The target is a bacterial NifU C-terminal domain-containing protein of the NIF FeS cluster assembly system: MEPYDLLEACKKAISEYVEPSLQMDGGRIEVAGLDGKILQVRLLGTCGSCPSAVRAVLFGIEEELRKHLPEIDFVEAIP

The starting design is an 82-residue minibinder: SLREEARALLREVSAAAAATPYPEEYAEDVAELSELLDRIKSEEDLERYLAFLRSARRSVRAAASGEPPFFSAERLRPRLAQ

The two are predicted to dock like this:
Amino acid sequence: MEPYDLLEACKKAISEYVEPSLQMDGGRIEVAGLDGKILQVRLLGTCGSCPSAVRAVLFGIEEELRKHLPEIDFVEAIP
Amino acid sequence: SLREEARALLREVSAAAAATPYPEEYAEDVAELSELLDRIKSEEDLERYLAFLRSARRSVRAAASGEPPFFSAERLRPRLAQ
Repeated sequence: MEPYDLLEACKKAISEYVEPSLQMDGGRIEVAGLDGKILQVRLLGTCGSCPSAVRAVLFGIEEELRKHLPEIDFVEAIP
Repeated sequence: SLREEARALLREVSAAAAATPYPEEYAEDVAELSELLDRIKSEEDLERYLAFLRSARRSVRAAASGEPPFFSAERLRPRLAQ
């Protein structure tokens, strides 16, 4: 894997392993970019409307993403 | 130094959090992050700590507009050496 392709690897992992679960609840996710080892995403749909839902979703995304891309430290939701 | 930067940024985050509608929600998080900073020994972990706090600062700004941020030591602690 080339270093400049990390963002694309993140997009692939989000699409394959995270997005299906969010779509079950009516949520969507967009990858906005990387800030070092922080993946920046936008949470769209119903998963962005409740503070406790946002906390649970972010925690789950981080855990799932780290299984596939362990060099990613955190996932940040941006507006 | 990175430790001094981390301490200063934590103070900034704490002050900003106190100005939000959710000051009680952050108090335990800030206390845990302060304790965790005292335990960090490596520059690599200090860099992770700083990156986490920069993200927390962005989240606190968003909370001023209504939504509480999520920045707990539980997210950070597994990413640090013991």

The site spans a helical face of the target, including P51, R55, L58, F59, E62 and R66, and neighboring strand and loop residues, including D35 and D73 through A77. The binder meets it mainly with helix 3, helix 4 and the loop between them.

All structures here are computed, as is every verdict on whether binding rises, falls or holds; nothing was measured. Changes always refer to binder residues, and each variant is built on and compared with the current lead, initially the starting design.

## Variant 1: A51->Y/R58->S

Both positions lie on helix 3, where A51 grazes target I38 and R58 forms salt bridges with target D35 and E76. The variant is a poorer predicted binder, with no reliable pose. Serine cannot replace those salt bridges, and tyrosine may crowd I38, so either could be responsible.

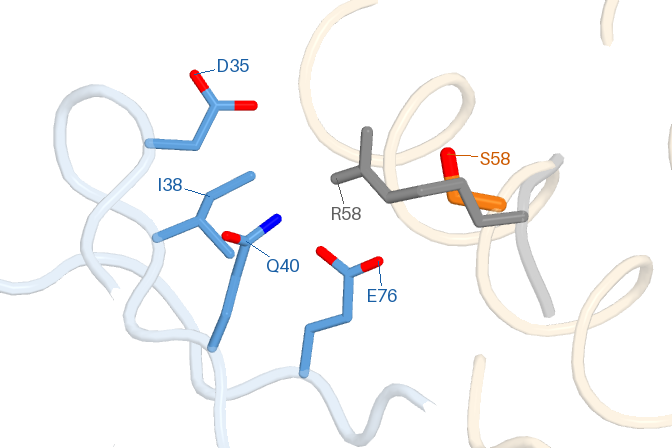
R58->S near target D35, I38, Q40 and E76, with the old side chain in gray, the new one in orange and target residues in blue. Dashes in these pictures mark polar contacts in a single prediction; the text goes by what most predictions agree on, which may be fewer bonds.

## Variant 2: A51->Y/R79->K

The tyrosine near target I38 now accompanies a change on helix 4. R79 pairs with target D73, rests against R66 and F74, and hydrogen bonds to the target backbone at P70 and I72. This combination is predicted to be harmful, and its placement is uncertain. Lysine keeps the charge but may not sustain arginine's hydrogen-bond network; the tyrosine also remains a suspect.

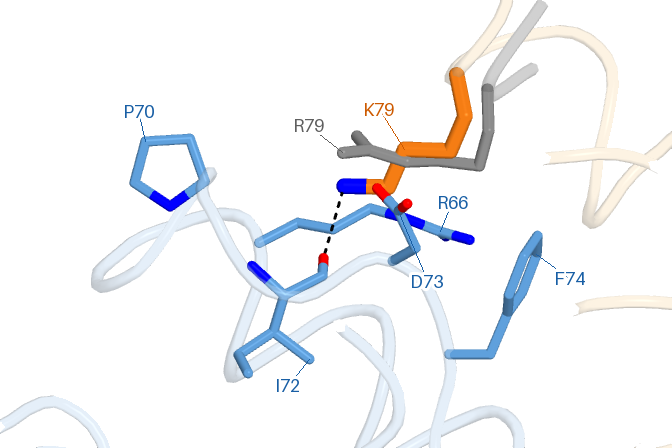
R79->K beside target R66, P70, I72, D73 and F74.

## Variant 3: R58->L

Here the arginine bridging target D35 and E76 is replaced on its own. By the model, the variant is far less likely to bind. No dependable pose emerges, but leucine would presumably leave two acidic groups facing a hydrocarbon.

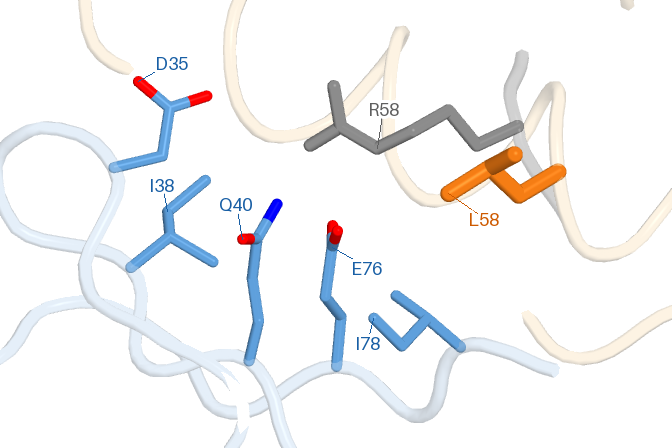
R58->L near target D35, I38, Q40 and E76.

## Variant 4: R58->K

Lysine keeps a positive charge at the position that pairs with target D35 and E76. The change is predicted to be harmful, again without a trustworthy pose. Charge alone seems insufficient: arginine's longer reach and broad guanidinium group probably let it engage both acids.

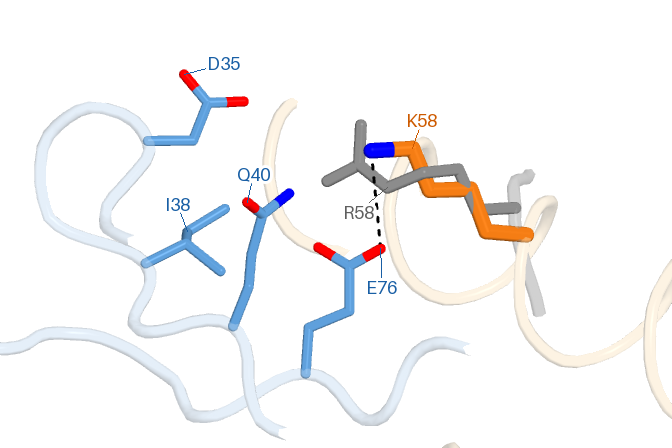
R58->K with target D35, I38, Q40 and E76.

## Variant 5: E67->H/R75->E

Loop residue E67 only brushes target G48, P51 and V54. R75, on helix 4, forms a salt bridge with target E62 and a hydrogen bond to the backbone of target V75. The pair is predicted to be harmless, with no clear gain, and is not kept. H67 lies against target P79, while E75 sits beside the like-charged target E62. A gain might be offsetting a loss, but the contacts do not explain why the charge reversal is tolerated.

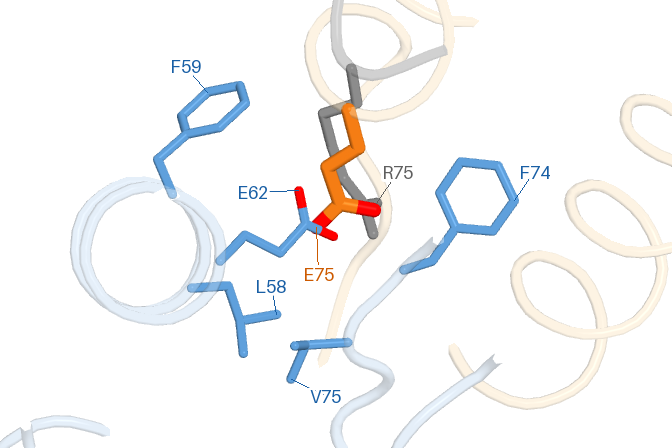
R75->E among target L58, F59, E62, F74 and V75.

## Variant 6: L50->I

L50 is on helix 3 and has no consistent contact with the target. The variant is about as likely to bind as the current lead, by the model, so the lead stays. Isoleucine makes no steady contact either, as expected for a conservative swap outside the interface.

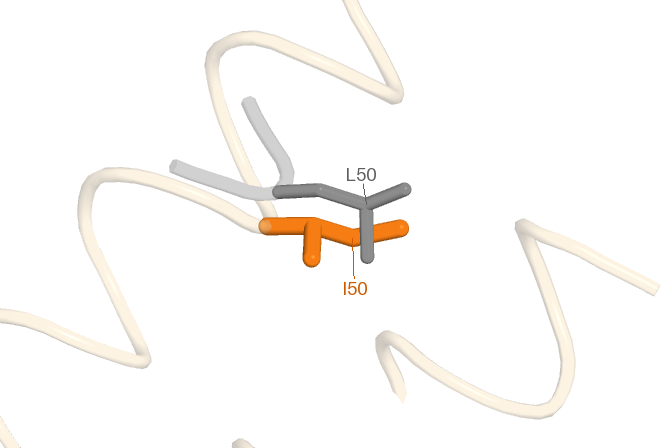
L50->I, with no target residue near enough to draw.

## Variant 7: R75->V/R79->F

These helix 4 arginines pair with target E62 and D73, respectively, and both hydrogen bond to the target backbone. Replacing them gives a poorer predicted binder that cannot be placed with confidence. Hydrophobic side chains offer neither interaction, which is the likely cause, though the two changes cannot be separated.

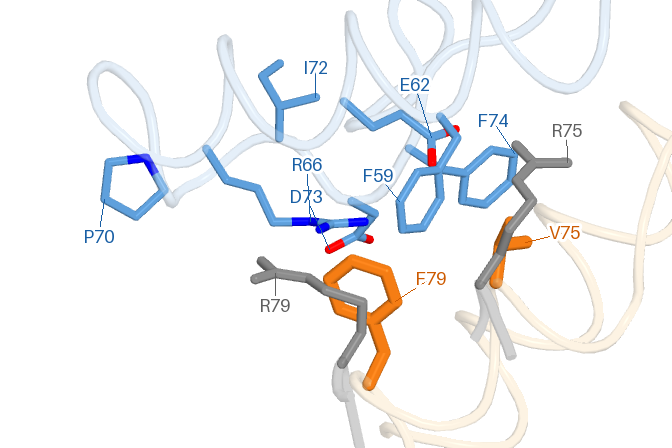
R75->V and R79->F near target F59, E62, R66, D73 and F74.

## Variant 8: S55->D/F70->Y

S55 on helix 3 hydrogen bonds to target E76, and loop residue F70 rests on target R55 and L58. The model makes this variant less likely to bind and gives no reliable pose. Aspartate could repel E76, or the tyrosine hydroxyl could fit badly.

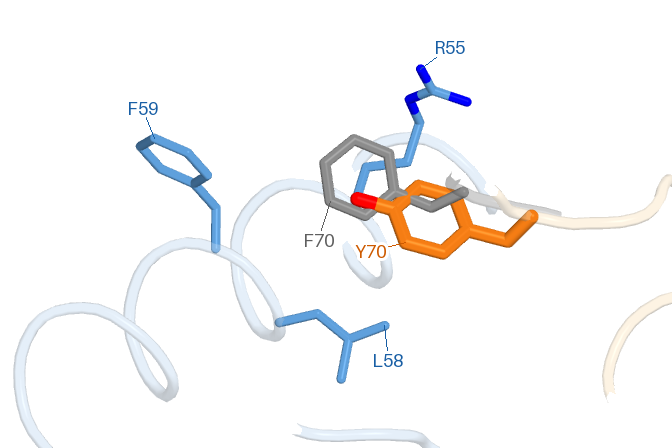
F70->Y, laid onto the earlier design's pose, near target R55, L58 and F59.

## Variant 9: P69->L/E74->D

P69, in the loop, makes a backbone hydrogen bond with target R55; E74, on helix 4, just reaches target F59. These changes are predicted to be harmless but no improvement, and the lead stands. L69 now lies against target A77, I78 and P79, while D74 has no steady contact. New packing may roughly balance the lost interactions.

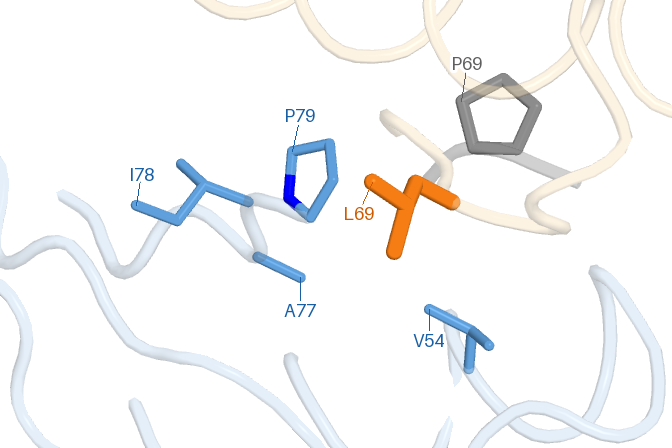
P69->L, with the old binder laid onto the new pose, near target V54, A77, I78 and P79.

## Variant 10: E67->H/F70->H

Both changes fall in the loop, where E67 skims target G48, P51 and V54 and F70 leans on target R55 and L58. The result is a much better predicted binder and becomes the current lead, carrying both histidines forward.

H67 packs against target P79. H70 contacts target V54, L58, E76 and A77 and hydrogen bonds to the A77 backbone. Elsewhere, binder Y22 and Y26 gain packing on target P51 and R55, respectively. Histidine plausibly suits position 70 because its small ring can both pack and satisfy an exposed backbone group. Neither change was tested alone, so the credit belongs to the pair.

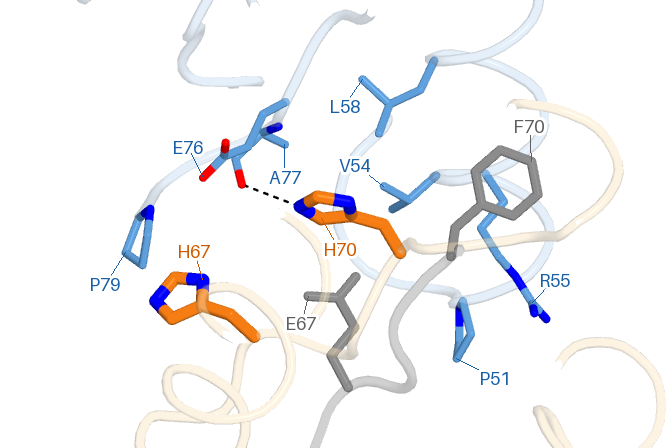
E67->H and F70->H among target P51, V54, R55, L58, E76, A77 and P79.

## Variant 11: P78->R

P78 sits in helix 4 and makes only glancing contact with target R66. Arginine here is predicted to be very helpful, and it joins the histidines in the current lead.

R78 packs against target F59 and E63 and forms a salt bridge with E63, while binder Q82 gains a hydrogen bond to target R66. Arginine probably fits because its aliphatic stem can cover the aromatic ring as its charged tip reaches the acid. Removing a proline may also steady the helix.

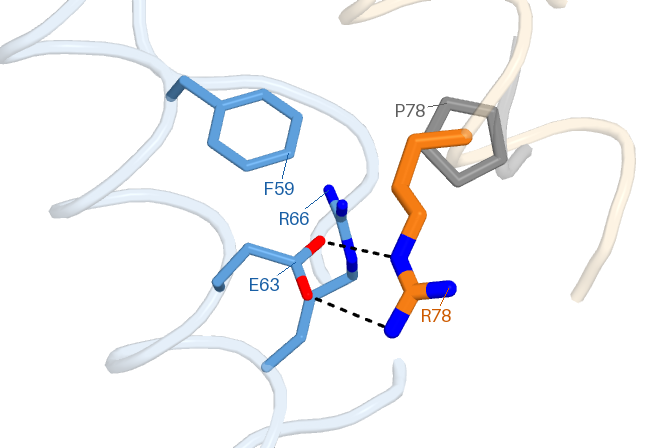
P78->R beside target F59, E63 and R66.

## Variant 12: H70->W/R75->D

H70 holds the hydrogen bond to the target's A77 backbone. R75 now lies across target L58 and F59, as well as bonding to target E62 and V75. This variant is a far poorer predicted binder. W70 still touches target L58 and A77 but lacks the hydrogen bond, and D75 loses the packing and puts a negative charge near E62. Both could contribute.

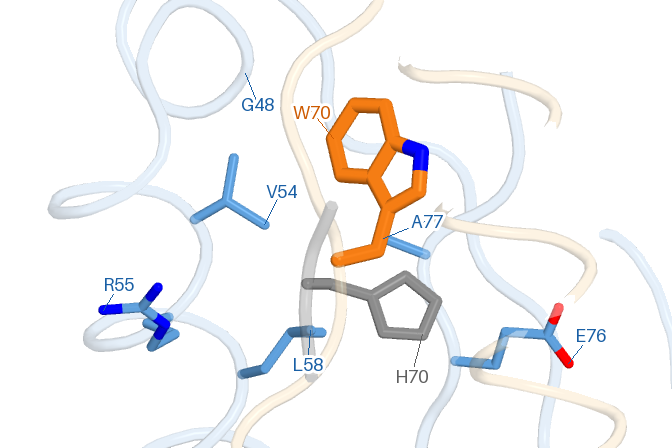
H70->W near target V54, R55, L58, E76 and A77.

## Variant 13: Y26->Q/A51->G

Y26 on helix 2 rests against target R55, and A51 lightly touches target I38. Together the changes are predicted to be very harmful. Q26 makes no lasting contact, while G51 still grazes I38. Losing the ring against R55 may matter, and glycine may loosen helix 3.

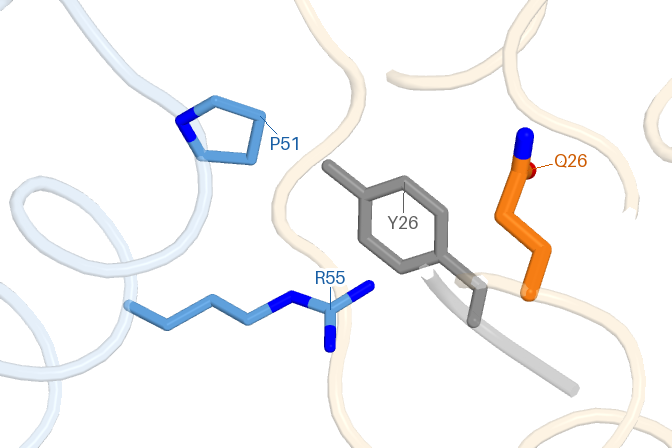
Y26->Q near target P51 and R55.

## Variant 14: F71->L/E74->L

Loop residue F71 has only slight contact with target R55, and E74 now packs against target F59. The double change is predicted to be essentially harmless, without displacing the current lead. Both leucines keep those contacts, suggesting that neither the ring nor the charge is essential. Binder H70 loses its backbone hydrogen bond at no clear cost, so that bond is probably only part of its role.

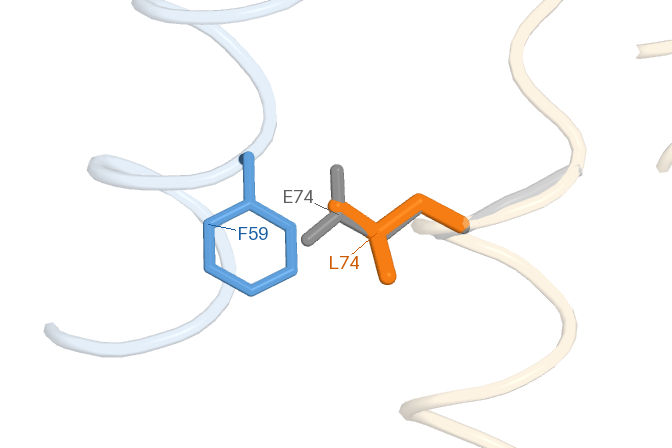
E74->L beside target F59.

## Variant 15: A51->K/R78->N

A51 is at the edge of target I38; R78 covers target F59 and pairs with target E63. By the model, this variant is less likely to bind. K51 hardly engages I38, while N78 keeps the F59 contact but has only a hydrogen bond to E63. The lost salt bridge is a plausible cause, though the lysine cannot be excluded.

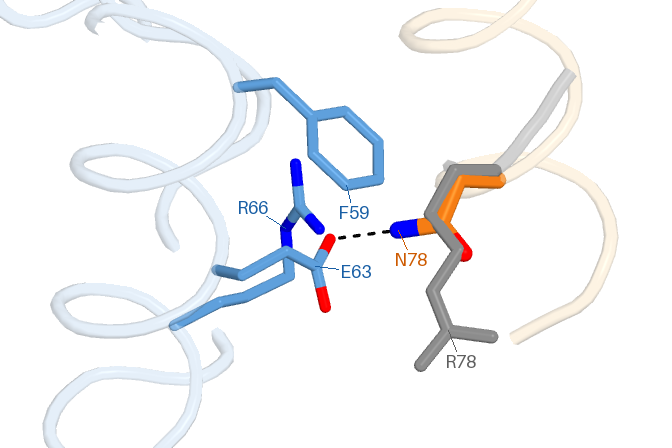
R78->N with target F59, E63 and R66.

## Variant 16: R75->M

R75 combines packing on target L58 and F59 with polar bonds to target E62 and the V75 backbone. Methionine makes a much poorer predicted binder. It keeps the hydrophobic packing but loses both polar bonds, and binder R79 and Q82 each lose a hydrogen bond too. Arginine's tip probably helps position helix 4 in this lead. That dependence seems specific to the context, since glutamate was tolerated in variant 5, before the changes at 70 and 78.

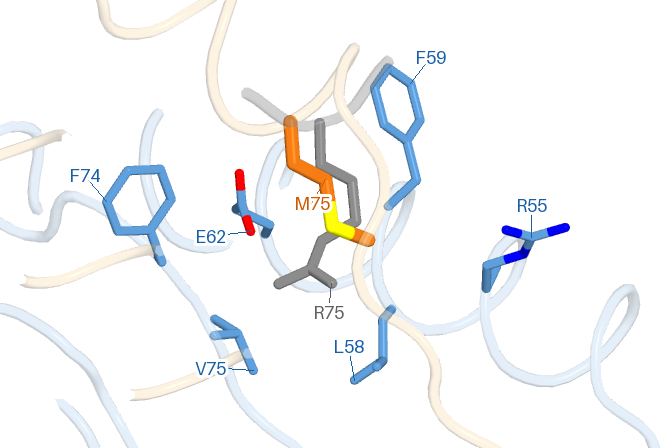
R75->M among target R55, L58, F59, E62, F74 and V75.

## Variant 17: E25->Q/Q82->R

E25 on helix 2 touches target P51 and forms a salt bridge with target R55, while the terminal Q82 hydrogen bonds to target R66. The pair is predicted to be harmful. Q25 trades the salt bridge for a backbone hydrogen bond, and R82 brings a like charge close to R66. Both plausibly worsen the match to these target arginines.

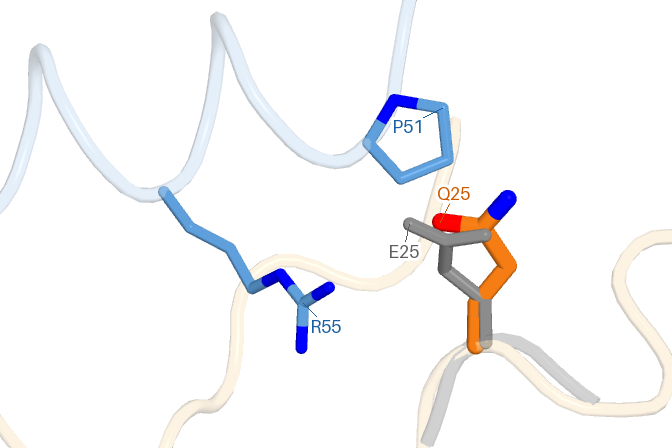
E25->Q near target P51 and R55.

## Variant 18: S55->R

Binder S55 sits against target E76 and hydrogen bonds to it. With arginine here, the design is far less likely to bind, by the model. The new side chain does form salt bridges with target D35 and E76 and packs on target I38. However, binder E25 loses its contacts with target P51 and R55, and binder H67 leaves target P79. The bulky residue may shift the whole binder, gaining local contacts at the expense of distant ones.

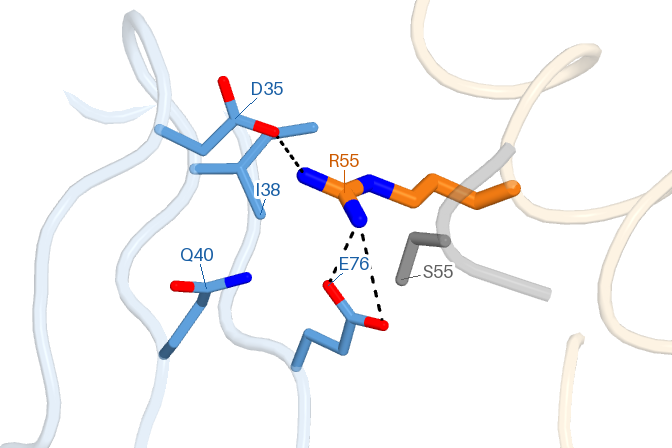
S55->R with target D35, I38, Q40 and E76.

## What this target wants

The best design overall is variant 11, which carries E67->H/F70->H/P78->R. It is a far better predicted binder than the start, with a confidently modelled interface: SLREEARALLREVSAAAAATPYPEEYAEDVAELSELLDRIKSEEDLERYLAFLRSARRSVRAAASGHPPHFSAERLRRRLAQ

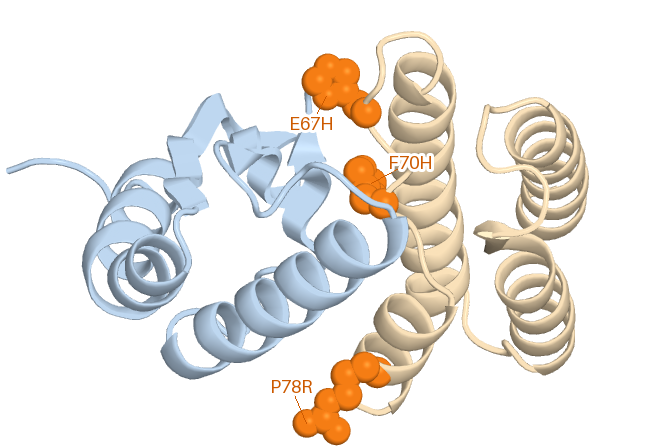
The final complex, with the target in pale blue, the binder in pale orange and the side chains that differ from the start as orange spheres.

The predictions favor arginines facing the target's acids: binder R58 at D35 and E76, R75 at E62, and R78 at E63. The last two also lay their stems over the target's hydrophobic surface around F59. Binder R79 at target D73 fits this pattern, though it was only changed in pairs.

In the loop, they favor the two histidines together, H67 against target P79 and H70 between target L58 and A77. Binder position 55 appears to need a small hydrogen-bonding residue beside target E76. With less certainty, they favor acidic E25 and aromatic Y26 against target R55, and neutral Q82 near target R66. Binder positions 50, 71 and 74 tolerate the substitutions tried.

The predictions argue against lysine or leucine at binder position 58, a purely hydrophobic side chain at 75, and arginine at 55. Larger rings at 70 and replacements for A51 also merit caution, although each appeared only alongside another change.